Engineer: The target is an NTF2 domain-containing protein from Kitasatospora, possibly one domain of a longer chain. Target sequence: MDFNSIANSFVGHYYTTFDGGIATRNNLASLYRPESMLTWEGKQVQGQAGIIETISRPELAVVKHSVTSSDAQPAPGGGVLVLVTGNLAVDNAFDKPMLFTETFNLQPIPDQPGGFFVYNQVFRLVFA
The binder is a 63-residue minibinder. Starting sequence, our first reference: MKREPRPDANSPEMRRIVEVIEDVIDKKIKDKREAEEVKEILRRERPYASREDLVLLYFALTR

The two are predicted to dock like this:
């Protein structure tokens, strides 16, 4: 499976699970390890517990990600770099979703062939 | 107690985020006097707010 296939499968899984509500979103925890780091709107968080807490905030309870485009590249160590752009809709407050960009650095899980985890992740809304 | 304004407080992007939040305040708070009071509080506090703080406020207002 090439890096484009890995990235496309990951992005589909990630946002489907994220957008499934808080209980379903917690299933993303297995993607994160102690060395994983998320920067969310400029705030850095490291480790599974902190990352899940960050993405499970009540303000984010009901959201929908609509991917406009994604790009992928091979990264060192057999990793995959992913750049996503799209729209994020928050429940019912507005008809107009916000633009977002998000990056992932996916790395192979040691001793688990074909398995990847999120090593780095950066999320930003884009205010035009 | 002493707070310092953030270095990015007046950046074009931070000003745009505040504009978006003010638009939400106007749409969500029907009483014009109350809406203006809330916006005045935002304007007073925004130099001390991180981007994350403002984005979380935006989401809270739009729920």
């Amino acid at each position: 499976m090439d890096f484009n296939s890995i990235a496309n499968s990951f992005v589909g899984h990630y946002y489907t699970t994220f957008d499934g509500g808080i209980a379903t979103r917690n299933n993303l925890a297995s993607l994160y390890r102690p060395e994983s780091m998320l920067t969310w709107e400029g705030k850095q968080v490291q480790g599974q517990a902190g990352i899940i807490e960050t993405i499970s905030r009540p303000e984010l309870a009901v959201v929908k990600h609509s991917v406009t485009s994604s790009d992928a590249q091979p990264a060192p160590g057999g990793g995959v770099l992913v750049l996503v752009t799209g729209n994020l809709a928050v429940d019912n407050a507005f008809d107009k979703p916000m633009l977002f960009t998000e990056t992932f650095n996916l790395q192979p899980i040691p001793d688990q062939p074909g398995g990847f985890f999120v090593y780095n992740q950066v999320f930003r809304l884009v205010f035009a | 107690m002493k707070r310092e304004p953030r270095p990015d407080a007046n950046s074009p992007e931070m000003r745009r985020i505040v504009e978006v939040i003010e638009d939400v305040i106007d749409k969500k708070i029907k009483d014009k006097r109350e809406a203006e009071e809330v916006k005045e509080i935002l304007r007073r506090e925004r130099p001390y707010a991180s981007r994350e703080d403002l984005v979380l406020l935006y989401f809270a207002l739009t729920r």
Where does it sit?

Analyst: Helices 1 and 3 do the work. On helix 3, binder F59, L56 and V55 cover target W40, with F59 also reaching L60, L88, V90 and L125. On helix 1, binder R16, I17 and V20 meet target F127. Charged pairs surround this greasy center: binder E13 with target R124, R51 with E41, and E52 with K43 and R57. Every structure and every ranking we discuss is a computed prediction; nothing here has been measured.

Engineer: Take the mutant R16Y/F59R, one mutation on each of those helices. How does it do?

Analyst: It is a far poorer predicted binder, so the reference stays. R16 packs on target F127 and A128 and hydrogen-bonds to the backbone of A128, while F59 fills the greasy center. The mutant has no reliably predicted placement, so its new contacts can't be read. A likely problem is arginine's charge at 59, among hydrophobic target residues.

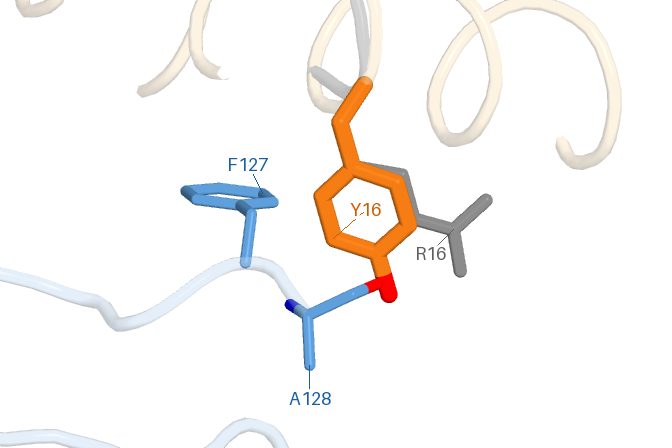
Close-up of R16Y, laid onto the earlier design's pose, with the old side chain gray, the new one orange and target residues F127 and A128 blue. Throughout, dashed lines are the polar contacts of just the one model drawn; the discussion ignores those that don't recur across predictions.

Engineer: Next is V24A/I41E/Y58W, spread over all three helices.

Analyst: This mutant is predicted to be helpful and becomes the reference. At 58, tyrosine packs on target M98 alone; tryptophan packs on V90, M98 and L125. A24 gives up V24's contact with target F94, and position 41 has no steady target contact either way. The larger aromatic surface at 58 may explain the gain, though the three mutations aren't separated.

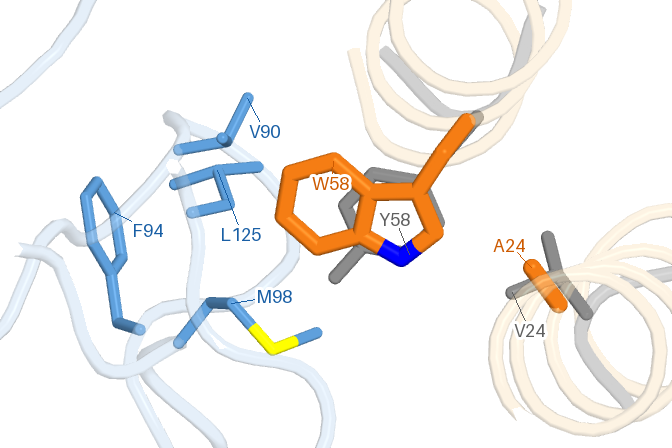
Close-up of Y58W and V24A, with target residues V90, F94, M98 and L125.

Engineer: And E52D/L56Y/F59L/R63L, all toward the end of the binder?

Analyst: The calculation strongly disfavors it, and the reference is unchanged. At stake are E52's salt bridges with target K43 and R57, L56's packing on W40, R57 and E59, F59's broad greasy contact, and R63's hydrogen bond to the backbone of P58. The mutant's placement is too uncertain to show which loss matters most.

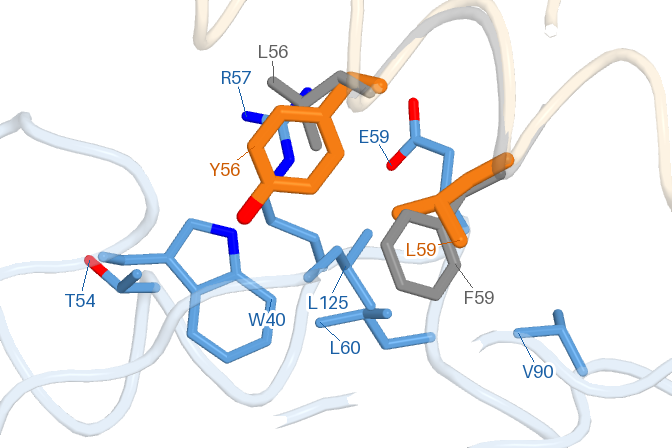
Close-up of F59L and L56Y, with target residues W40, T54, R57, E59, L60, V90 and L125.

Engineer: What about I17W/W58L/R63Q?

Analyst: It is expected to reduce affinity by a large margin; we keep the reference. W17 holds target F127 and adds L125, and Q63 swaps the hydrogen bond at P58 for ones to the backbones of E59 and V62. L58, however, makes only marginal contact with F94 and L125, where W58 packs on V90, M98 and L125. That lost aromatic surface probably hurts, but the other two mutations may contribute.

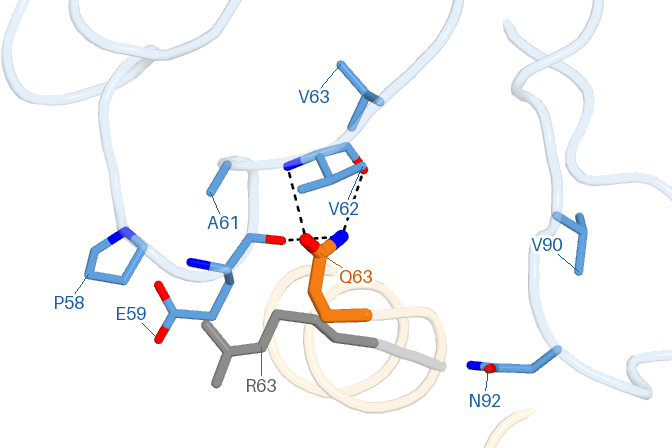
Close-up of R63Q, with target residues P58, E59, A61, V62, V63, V90 and N92.

Engineer: Now E52Q/L56T/A60R, all on helix 3.

Analyst: A much poorer predicted binder, so nothing carries forward. Q52 still packs on target W40 and K43 and hydrogen-bonds to R57, but its salt bridges are gone. T56 keeps E59 and a hydrogen bond to R57 while losing W40. R60 gains a salt bridge with E59, where A60 has only a glancing contact. That new pair evidently doesn't make up for the rest, perhaps because small, polar threonine covers less greasy surface.

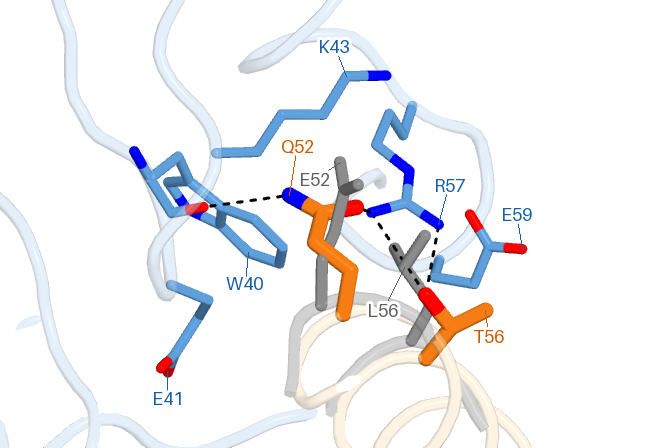
Close-up of E52Q and L56T, with target residues W40, E41, K43, R57 and E59.

Engineer: E52D/W58Y/F59L puts three mutations on the same helix.

Analyst: It is predicted to be harmful, and the reference holds. D52 keeps packing on target W40 and K43 but has no salt bridge. Y58 touches M98 and F127 rather than V90, M98 and L125, and L59 keeps E59, adds M98 and drops W40, L60, L88, V90 and L125. R63 gains a salt bridge with D91. The shrunken greasy contact is a reasonable suspect, shared between positions 58 and 59.

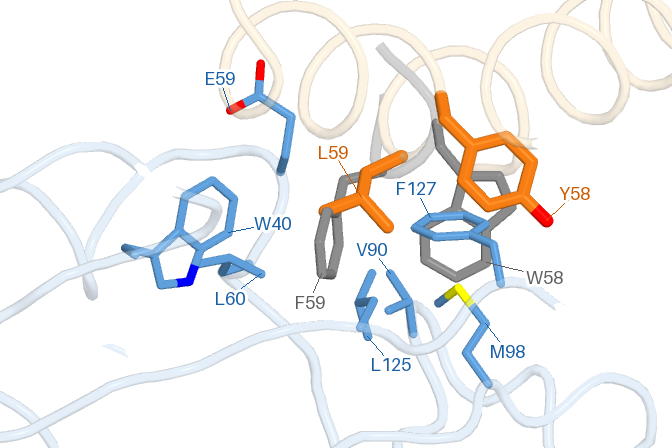
Close-up of F59L and W58Y, with target residues W40, E59, L60, V90, M98, L125 and F127.

Engineer: L56W/F59V enlarges one side chain and shrinks its neighbor.

Analyst: The calculation disfavors that exchange heavily; the reference remains. W56 keeps target W40, R57 and E59 and adds L60, but V59 retains only E59 and V90 of F59's six partners. E52 also loses its salt bridge with R57. Bulk at 56 doesn't appear to replace the ring missing from 59.

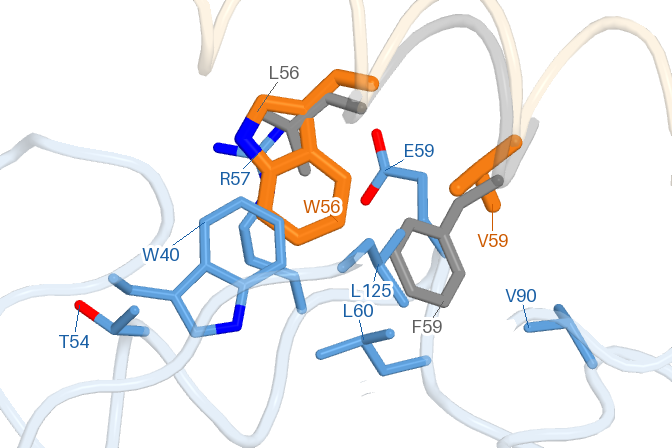
Close-up of F59V and L56W, with target residues W40, T54, R57, E59, L60, V90 and L125.

Engineer: And L56F/F59L, a similar exchange?

Analyst: Large predicted harm again, with no change of reference. F56 also gains target L60 beside W40, R57 and E59, while L59 is left with E59 and V90. W58 loses V90, and E52 loses its salt bridge with R57. Moving the ring from 59 to 56 seems to leave the greasy center less well covered.

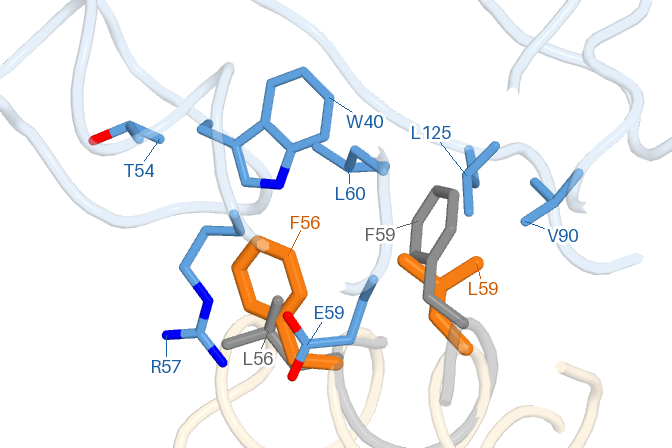
Close-up of F59L and L56F, with target residues W40, T54, R57, E59, L60, V90 and L125.

Engineer: D53E/T62A is a quieter pair on helix 3.

Analyst: It is expected to enhance affinity, and both mutations enter the reference. Position 53 has no steady target contact before or after, and A62 packs on target V90 just as T62 does. E52 gains a backbone-to-backbone hydrogen bond with E41. The contacts don't really explain the gain or say which mutation earns it.

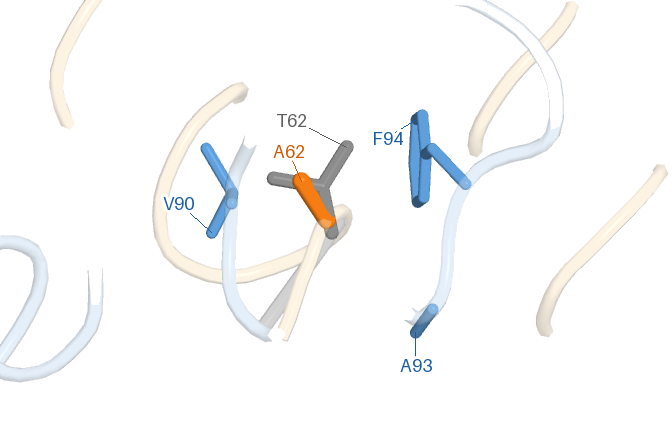
Close-up of T62A, with target residues V90, A93 and F94.

Engineer: What does R51L/V55Y/F59I do?

Analyst: It is expected to hurt badly, so it is set aside. R51 forms a salt bridge with target E41 and hydrogen-bonds to the backbone of L125; V55 packs on W40, E41 and F127; F59 fills the center. No dependable placement emerges for the mutant. Leucine can't form R51's salt bridge, which may be part of the trouble.

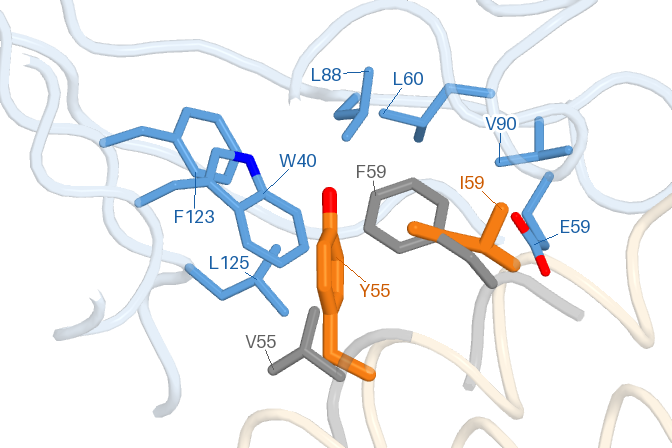
Close-up of F59I and V55Y, with target residues W40, E59, L60, L88, V90, F123 and L125.

Engineer: R16Q/L56E/R63K changes polar and greasy positions together.

Analyst: It ranks as a far poorer predicted binder, leaving the reference in place. Q16 still packs on target F127 and A128 but loses the hydrogen bond to A128's backbone. K63 keeps E59 but not the hydrogen bond at P58. E56 forms salt bridges with K43 and R57, yet no longer packs on W40. Charge at 56 looks like a poor substitute for greasy contact with W40, though all three losses coincide.

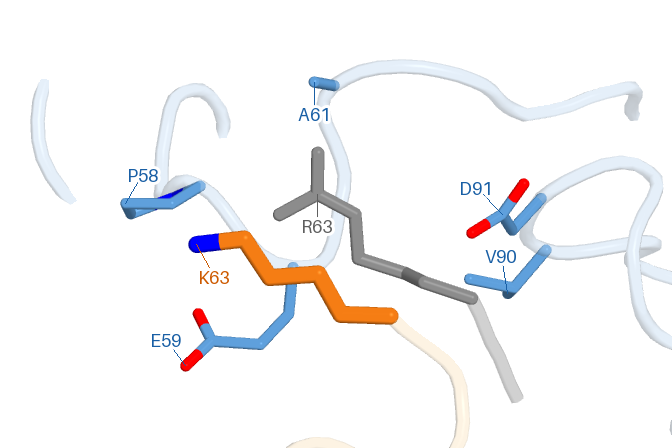
Close-up of R63K, with target residues P58, E59, A61, V90 and D91.

Engineer: How about I17P/F59Y/A60Y?

Analyst: Predicted to be harmless, but no improvement, so the reference is kept. P17 still packs on target F127, Y59 keeps all six of F59's partners, and Y60 touches E59 as slightly as A60 does. Tyrosine retains the aromatic ring, which plausibly is why position 59 tolerates it.

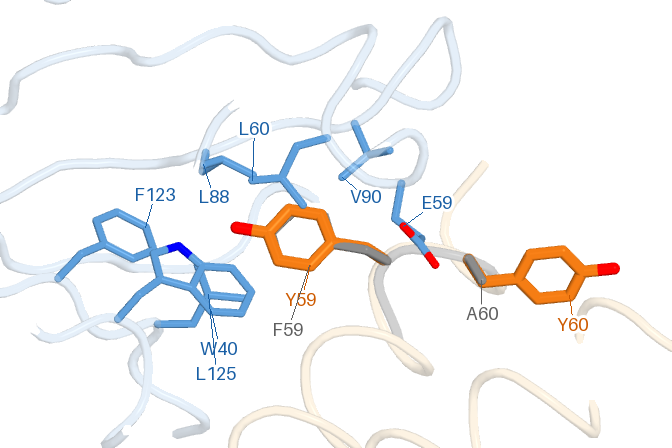
Close-up of F59Y and A60Y, with target residues W40, E59, L60, L88, V90, F123 and L125.

Engineer: V55K/A60S, then?

Analyst: The predicted harm is large, and the reference survives. V55 packs on target W40, E41 and F127, while A60 barely meets E59. The mutant's placement is unsettled, but a charged lysine probably fits poorly between W40 and F127.

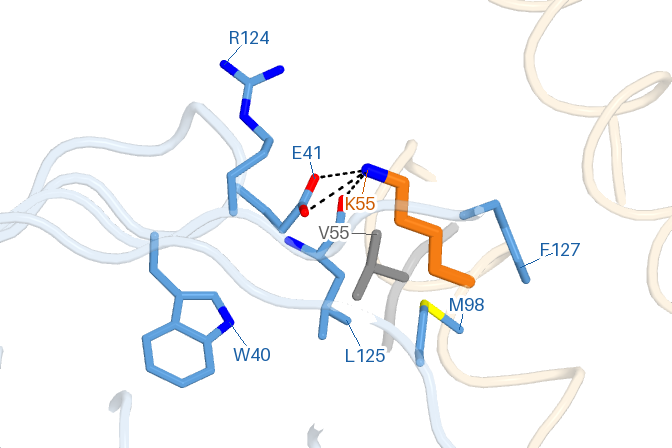
Close-up of V55K, with target residues W40, E41, M98, R124, L125 and F127.

Engineer: R6K/E13I/R15L/K27D alters the loop before helix 1 and the helix itself.

Analyst: The calculation favors it, and all four mutations are carried forward. I13 trades E13's salt bridge with target R124 for packing on F127. D27 forms a salt bridge with K96, where K27 has no steady contact. Positions 6 and 15 touch nothing steadily, before or after. Opposite charges at 27 and K96 may help, but the credit can't be divided.

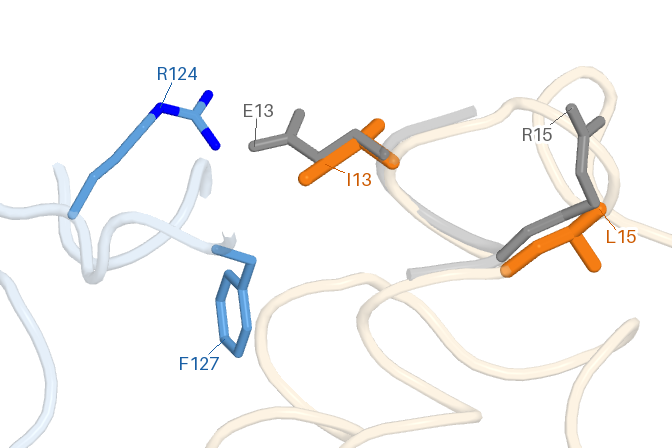
Close-up of E13I and R15L, with target residues R124 and F127.

Engineer: D27Q/V55E/R63M touches one of those new residues.

Analyst: It is predicted to be very harmful; the reference stands. D27's salt bridge with target K96, V55's packing on W40, E41, L125 and F127, and R63's hydrogen bond at P58 are all at risk, with no trustworthy placement to show what replaces them. Glutamate at 55 would put a negative charge beside both greasy residues and target E41, a likely handicap.

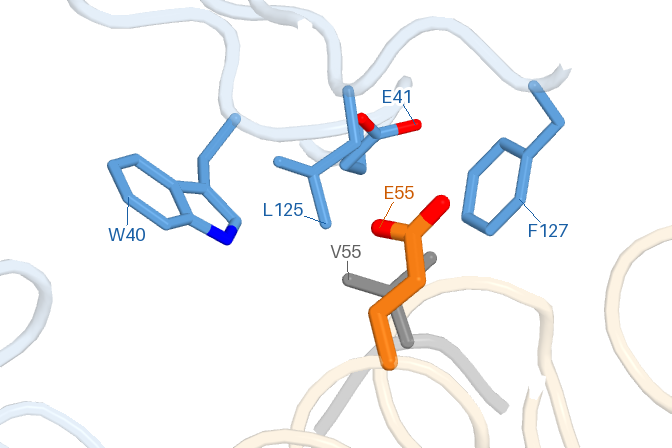
Close-up of V55E, with target residues W40, E41, L125 and F127.

Engineer: N10D/I13E/E41A puts glutamate back at 13.

Analyst: The prediction barely moves, so the reference is retained. E13 recovers its salt bridge with target R124 and gives up I13's packing on F127; positions 10 and 41 have no steady target contact in either version. One kind of contact seems to offset the other at 13.

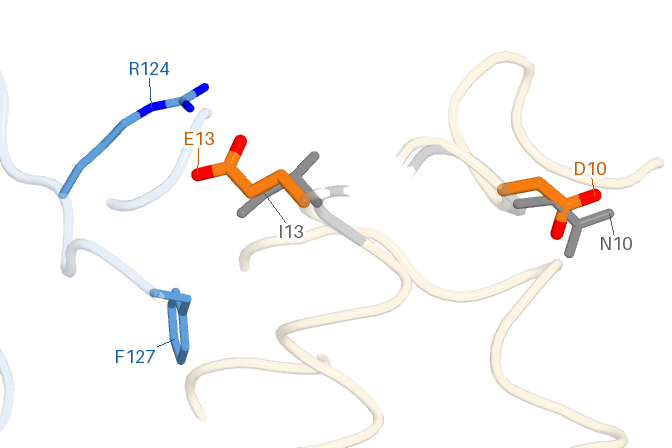
Close-up of I13E and N10D, with target residues R124 and F127.

Engineer: And E22L/E40R/W58Y?

Analyst: A poorer predicted binder; the mutations are dropped. Positions 22 and 40 make no steady target contact, before or after. Y58 keeps target M98 but loses V90 and L125. The smaller aromatic surface at 58 is the likeliest reason.

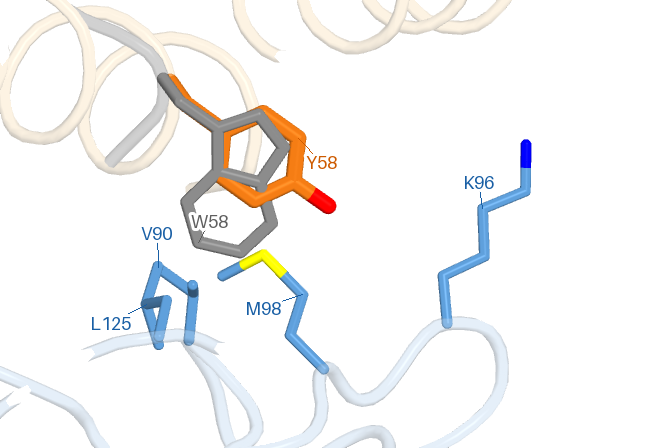
Close-up of W58Y, with target residues V90, K96, M98 and L125.

Engineer: E52D/V55A/L56V/R63V trims four contact residues at once.

Analyst: It is strongly disfavored, and the reference is unchanged. E52 has its salt bridge with target R57, V55 and L56 both pack on W40, and R63 holds the backbone of P58. No firm placement is predicted for the mutant. Shorter side chains probably cover less of the site, but the four effects can't be separated.

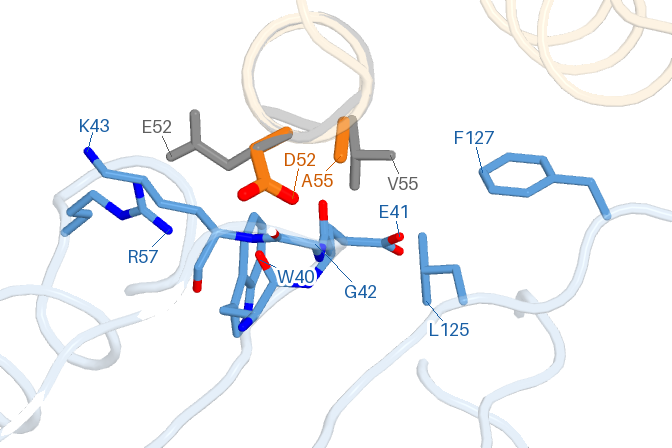
Close-up of V55A and E52D, laid onto the earlier design's pose, with target residues W40, E41, G42, K43, R57, L125 and F127.

Engineer: Which design is best overall, then?

Analyst: The reference set by R6K/E13I/R15L/K27D, which also carries V24A/I41E/Y58W and D53E/T62A. It is predicted to be far better than the start, with a confident interface.
Final sequence: MKREPKPDANSPIMLRIVEVIEDAIDDKIKDKREAEEVKEELRRERPYASREELVLLWFALAR

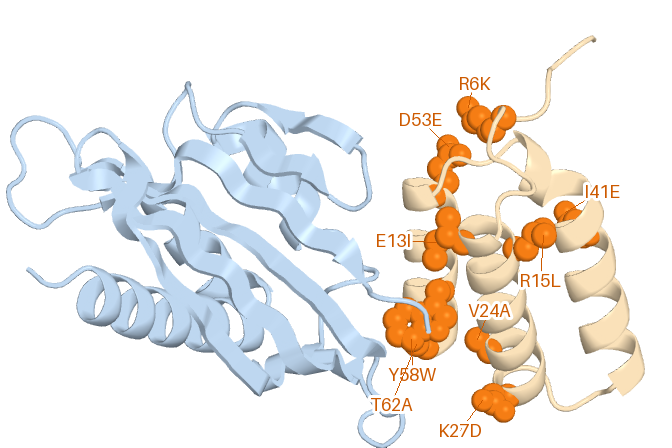
The whole final complex, with the target pale blue, the binder pale orange and the side chains that differ from the start as orange spheres.

Engineer: What does this target want from a binder?

Analyst: The predictions favor an aromatic residue at 59, against target W40, L60, L88, V90 and L125. Phenylalanine and tyrosine keep that contact; mutants with leucine, valine, isoleucine or arginine there all do worse. At 58, tryptophan is favored over tyrosine or leucine for covering V90, M98 and L125.

Leucine at 56 and valine at 55 are best left alone: every mutant changing either ranks far worse, though always alongside other mutations. The same caution applies to the polar contacts: E52 facing K43 and R57, R51 facing E41, R16 at the backbone of A128, and R63 at the backbone of P58.

Helix 1 looks more forgiving. Position 13 accepts isoleucine against F127 or glutamate against R124, and aspartate at 27 suits K96. Above all, the predictions advise against putting charge into the greasy center or giving up its aromatic cover for a new contact at the edge.